The surface covered by the binder is a largely helical stretch near the N-terminus of a DUF2538 family protein from an unclassified Fictibacillus, where charged and hydrophobic side chains lie together. All structures and outcomes here are computed predictions, with no measurements behind them.

Target sequence: MYFTNKSHYENYELLMSKYDEGVQYEASIYIAAVPEIFNAIDLSKLDSSSPLFALTSWNDVEEKHEFTAAQLTGATRRMCELGLSLYNGYSANLDEILSSVIDEKMVRVLFQAMKIRTVNFRYETV

The starting binder, a 118-residue nanobody: QVQLQESGGGLVQAGGSLRLSCAASGTTSGIIYSGWYRQAPGKEREFVATILDSGRTDYADSVKGRFTISRDNAKNTVYLQMNSLKPEDTAVYYCAVVRYSGYRKRYWGQGTQVTVSS

In silico complex, binder last:
Amino acid sequence: MYFTNKSHYENYELLMSKYDEGVQYEASIYIAAVPEIFNAIDLSKLDSSSPLFALTSWNDVEEKHEFTAAQLTGATRRMCELGLSLYNGYSANLDEILSSVIDEKMVRVLFQAMKIRTVNFRYETV
Amino acid sequence: QVQLQESGGGLVQAGGSLRLSCAASGTTSGIIYSGWYRQAPGKEREFVATILDSGRTDYADSVKGRFTISRDNAKNTVYLQMNSLKPEDTAVYYCAVVRYSGYRKRYWGQGTQVTVSS
């Protein structure tokens, strides 16, 4: 499994220890664990849902969560949107994500998160 | 397979201390983290403390400063030192470990009751 560095790995395992297992949790946690994203999370605000929700505010007018945490960049915000999409179907635009996330390490993170989401599908000849 | 056995629970007065132990047996290589969780009657199981393979720890806000997780690798045992106990700490305490051997698997202990009287 790809990790950008040791901090990404340790953040991932720390968050994984706090939540139930499941590909939806794991995929969103893998993104939340990226150091640039993880450092923006206030761990005291974590609940039973994806840790990515701690980076959002509820928009009453649009009736949706928005990534409003000040530490997020355009690229890290798009990564978080993909992470919540993999978790619960949060609306995310793939063209905007792939246009904003151009760093090779971060692109590898996006593909790894999608692979985590699907890793439990096996085709076996019986 | 990993088998976990908790011990050290019991009845204690508020302000008192207990030390929980979680002894792991079976195939214990590849454990990537260990943790303590608790479930009070009528509530969902909640996170208490974790210790990673690296030694990094974290705690629920409700127990920070009062509880300490530690590990003895020679004995394959994880501990939870609980100080300044409060009635709201009353719960069944479970240890869990996650082992990696090509895939991740979580193993749970049977639980040990902690009761804090006022």

Numbering runs sequentially along each chain, without an antibody scheme. Initially, the binder's CDR2 loop meets target Glu10, Asn11, Glu13, Leu14 and Lys18. CDR1 covers target Met16 and Ser17, CDR3 reaches target Glu13, Met16 and Glu21, and the framework touches target Ser17, Lys18 and Ser44. Every mutation is in the binder, and each mutant is compared with its parent, the best design so far.

Would mutating tyrosine 33 to phenylalanine, arginine 56 to lysine and valine 98 to asparagine be worthwhile for binding?

Result: No, predicted binding declines sharply. In the parent, Tyr33 of CDR1 lies against target Met16 and Ser17 and hydrogen-bonds to the Met16 backbone, while Arg56 of CDR2 hydrogen-bonds to target Asn11. Val98 of CDR3 has no stable contact. Removing a hydroxyl and a guanidinium group could cost both bonds, but the mutant cannot be placed reliably, and no single mutation can be blamed.

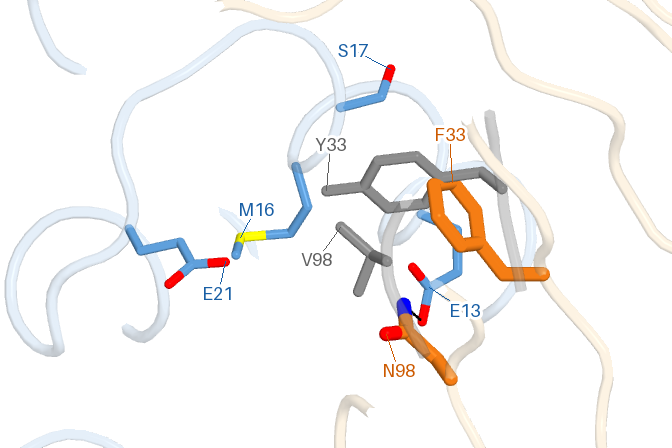
Tyrosine 33 to phenylalanine and valine 98 to asparagine, with old side chains in gray, new ones in orange, and target Glu13, Met16, Ser17 and Glu21 in blue. These views use one predicted model apiece and draw its polar contacts as dashes; some don't hold up in repeat predictions, and the text doesn't count them.

Does the mutant with serine 54 to lysine, aspartate 58 to phenylalanine and arginine 106 to glycine bind less well than the parent?

Result: Yes, it is predicted to bind far less well. In the parent's CDR2, Ser54 hydrogen-bonds to target Glu10 and Asp58 forms a salt bridge with target Lys18. Arg106 of CDR3 holds target Glu21 and the Met16 backbone. Disturbing these polar links together may be why no dependable complex emerges.

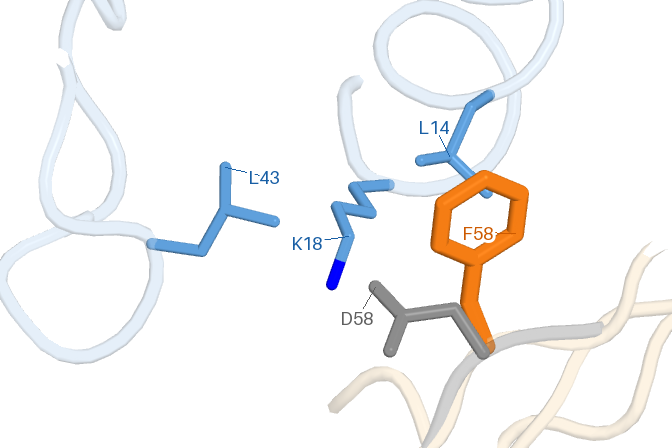
Aspartate 58 to phenylalanine, overlaid on the parent's pose beside target Leu14, Lys18 and Leu43.

Do valine 98 to leucine and arginine 104 to lysine weaken or strengthen binding?

Result: They greatly weaken predicted binding. Both sit in CDR3, where Val98 has no lasting target contact and Arg104 pairs with target Glu13 while resting on Met16. Lysine keeps the charge but lacks arginine's reach and flat end, and leucine might crowd the loop. With the mutant's position uncertain, either could be responsible.

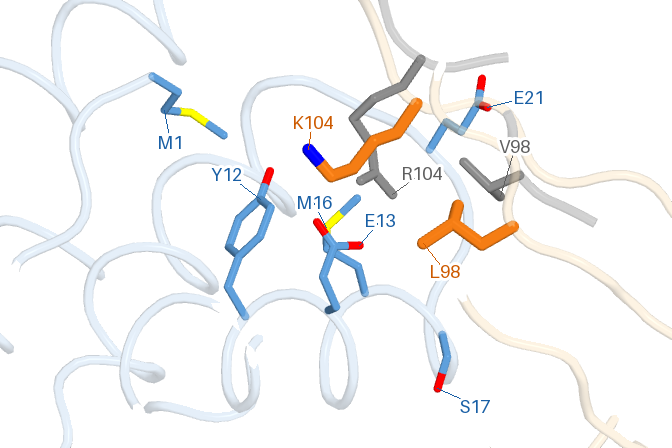
Arginine 104 to lysine and valine 98 to leucine, with target Tyr12, Glu13, Met16 and Ser17.

Compare the tyrosine 33 to serine mutant with the parent: which binds more tightly?

Result: The mutant is predicted to, and it becomes the parent. Binder Ser33 gives up the tyrosine's contacts with target Met16 and Ser17 and only grazes Glu13. Elsewhere, binder Arg56 gains packing and a salt bridge with target Glu10, and framework Phe47 settles against target Ser17, although binder Thr50 loses its hydrogen bond to that serine. Removing the ring may let the rest of the interface seat better.

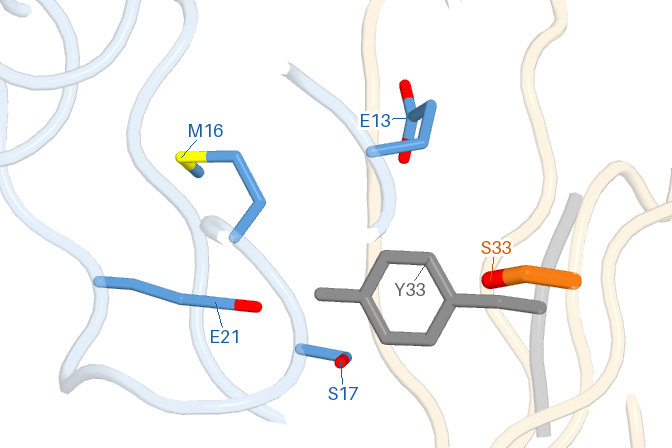
Tyrosine 33 to serine, with target Glu13, Met16, Ser17 and Glu21.

How would aspartate 58 to tryptophan, valine 98 to alanine and serine 101 to arginine change the interaction?

Result: They are expected to strengthen it, and all three are carried forward. Binder Asp58 offers a salt bridge to target Lys18, whereas Trp58 spreads across target Leu14, Leu15, Lys18, Leu43 and Leu46. A broad indole ring suits these leucines and the hydrocarbon stem of the lysine. Binder Arg106 also gains target Asp20 and the Ser17 backbone, while binder Arg56 stops packing against target Glu10. CDR3 positions 98 and 101 have no stable contact before or after, so tryptophan is the likeliest contributor, though this mutant does not isolate it.

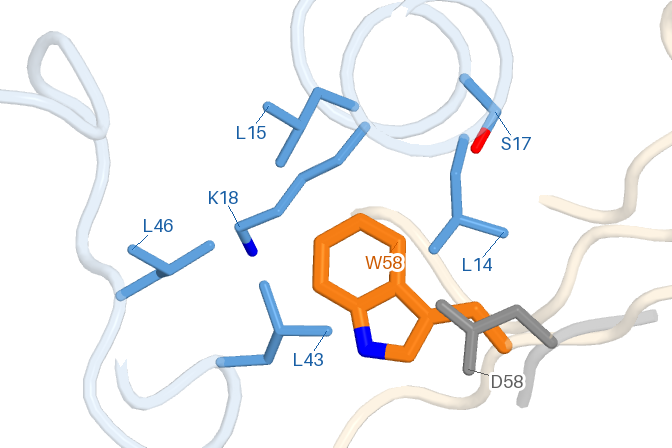
Aspartate 58 to tryptophan, with target Leu14, Leu15, Lys18, Leu43 and Leu46.

What, in brief, is the binding consequence of isoleucine 32 to lysine?

Result: Much reduced predicted binding. Ile32 of CDR1 rests against target Glu13. Lysine might seem a natural partner for glutamate, yet the mutant finds no convincing placement. The branched hydrocarbon may provide packing or loop support that a flexible, charged chain cannot.

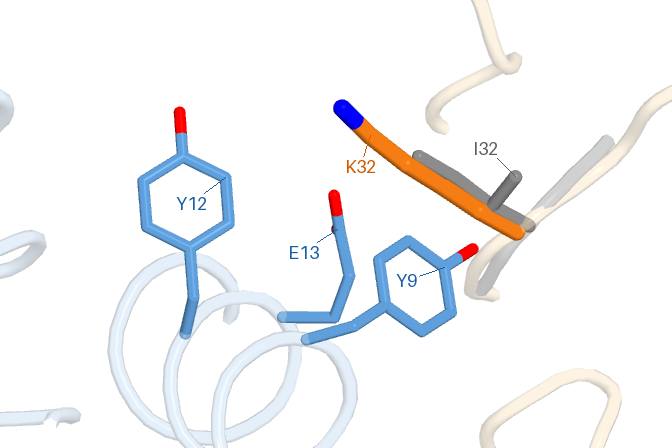
Isoleucine 32 to lysine, overlaid on the parent's pose beside target Tyr9, Tyr12 and Glu13.

If serine 33 to asparagine, aspartate 53 to methionine and arginine 56 to isoleucine were adopted, would they be worth keeping?

Result: No, computed binding falls steeply. In the parent, Ser33 just brushes target Glu13, Asp53 of CDR2 has no steady partner, and Arg56 hydrogen-bonds to target Asn11 while lying on Leu14. An isoleucine side chain cannot make that bond. This is one plausible cause, but there is no trustworthy structure, and the other mutations may contribute.

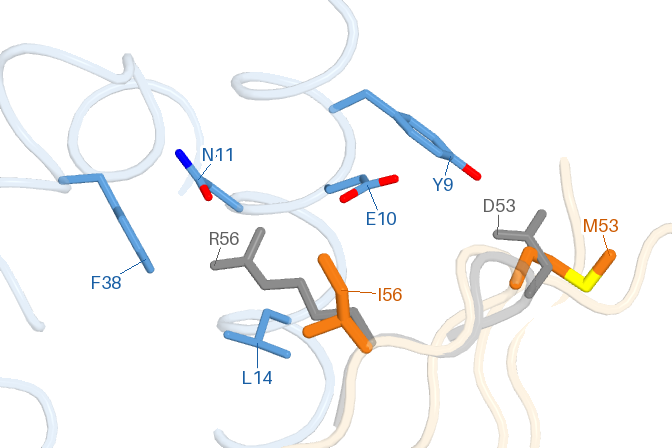
Arginine 56 to isoleucine and aspartate 53 to methionine, overlaid on the parent's pose with target Glu10, Asn11, Leu14 and Phe38.

Does the mutant with isoleucine 32 to leucine and tyrosine 103 to glycine bind less well than the parent?

Result: Yes, far less well in the prediction. Binder Ile32 touches target Glu13, and Tyr103 of CDR3 leans on target Tyr123. Leucine is equally hydrophobic but branches differently, while glycine removes a ring and loosens the backbone. Shape may matter at position 32, though the mutant has no settled pose and the two effects cannot be separated.

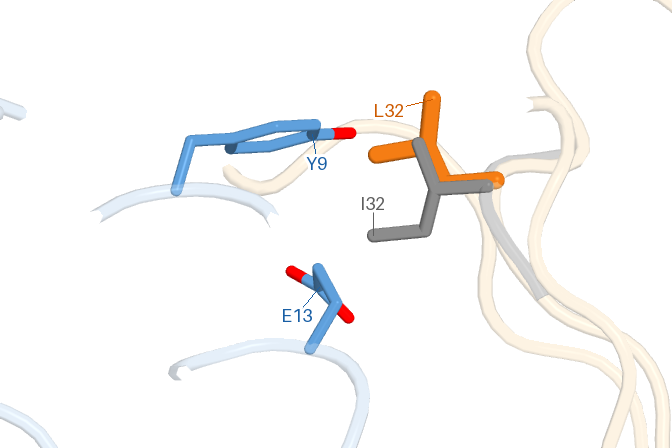
Isoleucine 32 to leucine, overlaid on the parent's pose beside target Tyr9 and Glu13.

Does arginine 104 to aspartate weaken or strengthen binding?

Result: It weakens modelled binding severely. Binder Arg104 forms a salt bridge with target Glu13 and covers Met16, whereas the mutant cannot be docked with confidence. Aspartate is probably too short for that packing, and its negative charge would be expected to repel the glutamate.

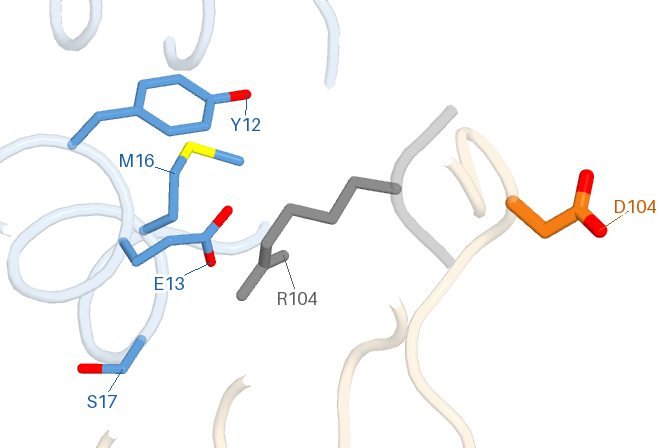
Arginine 104 to aspartate, overlaid on the parent's pose with target Tyr12, Glu13, Met16 and Ser17.

Which binds more tightly, the parent or the mutant with tryptophan 58 to aspartate, arginine 101 to serine and tyrosine 103 to glycine?

Result: The parent does, by prediction. Binder Asp58 recovers the salt bridge to target Lys18 and still touches Leu14, but leaves Leu15, Leu43 and Leu46 behind. Binder Gly103 loses target Tyr123, and position 101 stays out of steady contact. Binder Arg106 shifts from target Ser17 and Asp20 to Glu21 and the Tyr19 backbone. Lost hydrophobic packing is a reasonable explanation. Since this mutant still docks, Gly103 need not by itself abolish the pose.

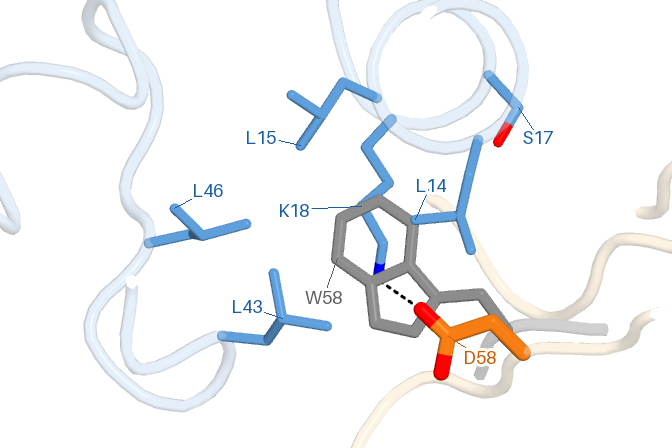
Tryptophan 58 to aspartate, with target Leu14, Leu15, Lys18, Leu43 and Leu46.

How would threonine 28 to isoleucine and arginine 99 to valine change the interaction?

Result: They are predicted to strengthen it, and this mutant becomes the parent. Neither position 28 in CDR1 nor position 99 in CDR3 holds a stable target contact before or after. The contacts do not explain the gain.

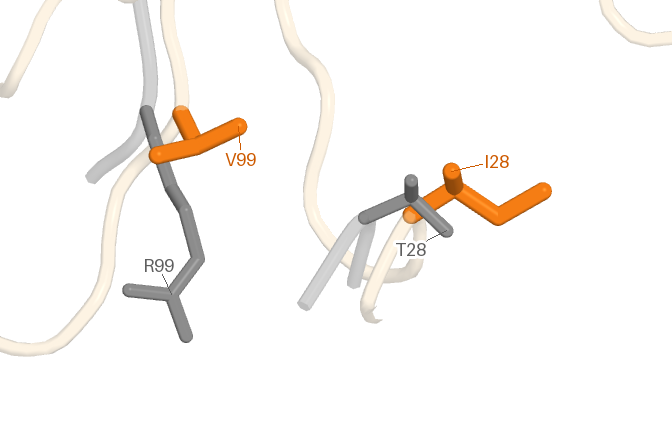
Threonine 28 to isoleucine and arginine 99 to valine, with no target residue near enough to draw.

What is the consequence for binding of threonine 50 to leucine, tryptophan 58 to lysine and arginine 104 to glycine?

Result: Heavily reduced predicted binding. In the parent, Thr50 of CDR2 sits against target Ser17, Trp58 covers the target's leucine patch, and Arg104 bridges to target Glu13 and Asp20 while touching Met16. Lysine is a poor substitute for an aromatic surface, glycine cannot form salt bridges, and leucine adds bulk. Any of these could explain why no reliable arrangement is found.

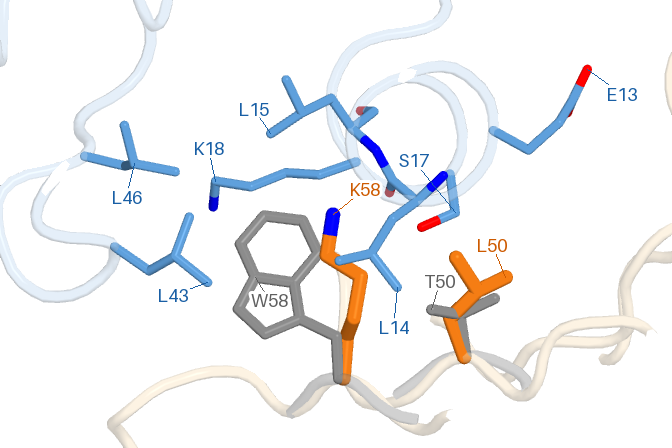
Tryptophan 58 to lysine and threonine 50 to leucine, overlaid on the parent's pose with target Leu14, Leu15, Ser17, Lys18, Leu43 and Leu46.

Would threonine 50 to glutamine, leucine 52 to phenylalanine and arginine 56 to lysine be worth adopting?

Result: No, expected binding drops a long way. All three lie in CDR2, where Thr50 meets target Ser17, Leu52 fits among target Glu10, Glu13 and Leu14, and Arg56 engages target Asn11 and Leu14. Larger residues at 50 and 52 may crowd the helix, and lysine may not reproduce arginine's hydrogen bond. The mutant's placement is too uncertain to decide among these.

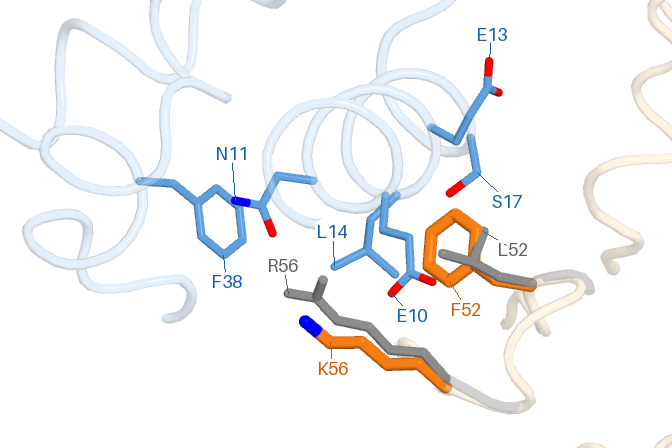
Leucine 52 to phenylalanine and arginine 56 to lysine, overlaid on the parent's pose with target Glu10, Asn11, Glu13 and Leu14.

Does the mutant carrying only tryptophan 58 to aspartate bind less well than the parent?

Result: Yes, it is computed to bind much less well. Binder Asp58 makes a salt bridge with target Lys18 but loses the packing on Leu14, Leu15, Leu43 and Leu46. Binder Arg106 also loses its hydrogen bond to the target Ser17 backbone. With position 58 isolated, the comparison suggests that covering the leucines is worth more than pairing with the lysine's charge.

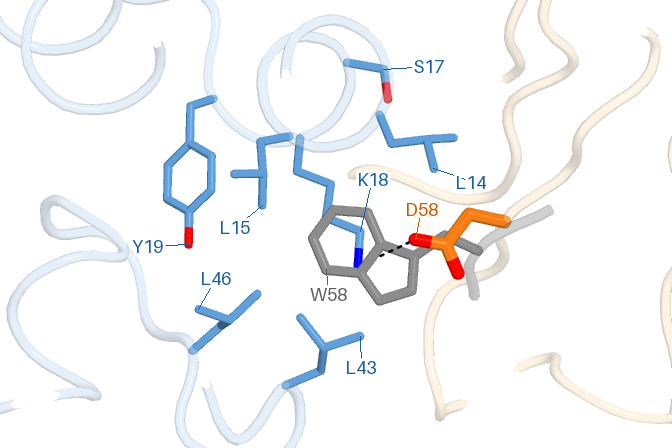
Tryptophan 58 to aspartate, with target Leu14, Leu15, Lys18, Tyr19, Leu43 and Leu46.

Does serine 33 to lysine weaken or strengthen binding?

Result: It greatly weakens predicted binding. Where binder Ser33 scarcely reaches target Glu13, Lys33 packs against it, forms a salt bridge, and hydrogen-bonds to its backbone and to target Ser17. In CDR3, however, Arg104 loses its salt bridge to target Asp20. Binder Arg106 gains one with target Glu21 but loses its Ser17 backbone bond and its packing on Asp20. The long, positive side chain may unsettle these arginines, so that local gains come at a greater cost elsewhere.

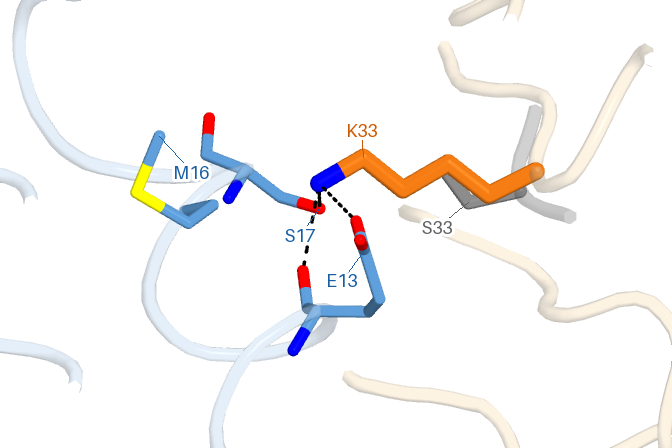
Serine 33 to lysine, with target Glu13, Met16 and Ser17.

The best design overall combines threonine 28 to isoleucine, tyrosine 33 to serine, aspartate 58 to tryptophan, valine 98 to alanine, arginine 99 to valine and serine 101 to arginine. It is predicted to bind far better than the starting nanobody, with a confidently modelled interface.

Final sequence: QVQLQESGGGLVQAGGSLRLSCAASGTISGIISSGWYRQAPGKEREFVATILDSGRTWYADSVKGRFTISRDNAKNTVYLQMNSLKPEDTAVYYCAVAVYRGYRKRYWGQGTQVTVSS

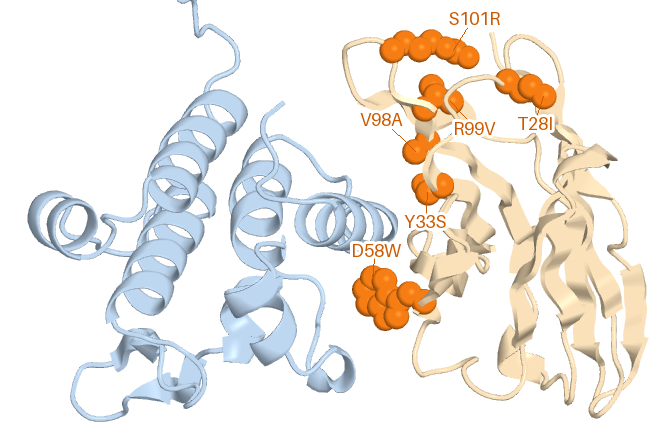
The whole final complex, with the target in pale blue, the binder in pale orange and side chains that differ from the start as orange spheres.

Against this target, the predictions favor a large aromatic side chain, tryptophan, at binder position 58, covering target Leu14, Leu15, Lys18, Leu43 and Leu46. They favor arginine at binder position 104, facing target Glu13 and Asp20, with binder Arg106 also engaging Asp20. In CDR1 they favor branched, hydrophobic Ile32 beside a small Ser33. The rest of the modelled interface rests on binder Tyr37, Phe47 and Thr50 around target Ser17, and on binder Leu52, Ser54 and Arg56 along target Glu10 to Leu14, though none of these is tested alone.

The predictions disfavor aspartate at binder positions 58 and 104, and lysine at 32 or 33 despite the nearby glutamate. More tentatively, since the evidence comes from combined mutations, they argue against enlarging binder Thr50 or Leu52 and against replacing binder Arg56 or Arg104 even with lysine.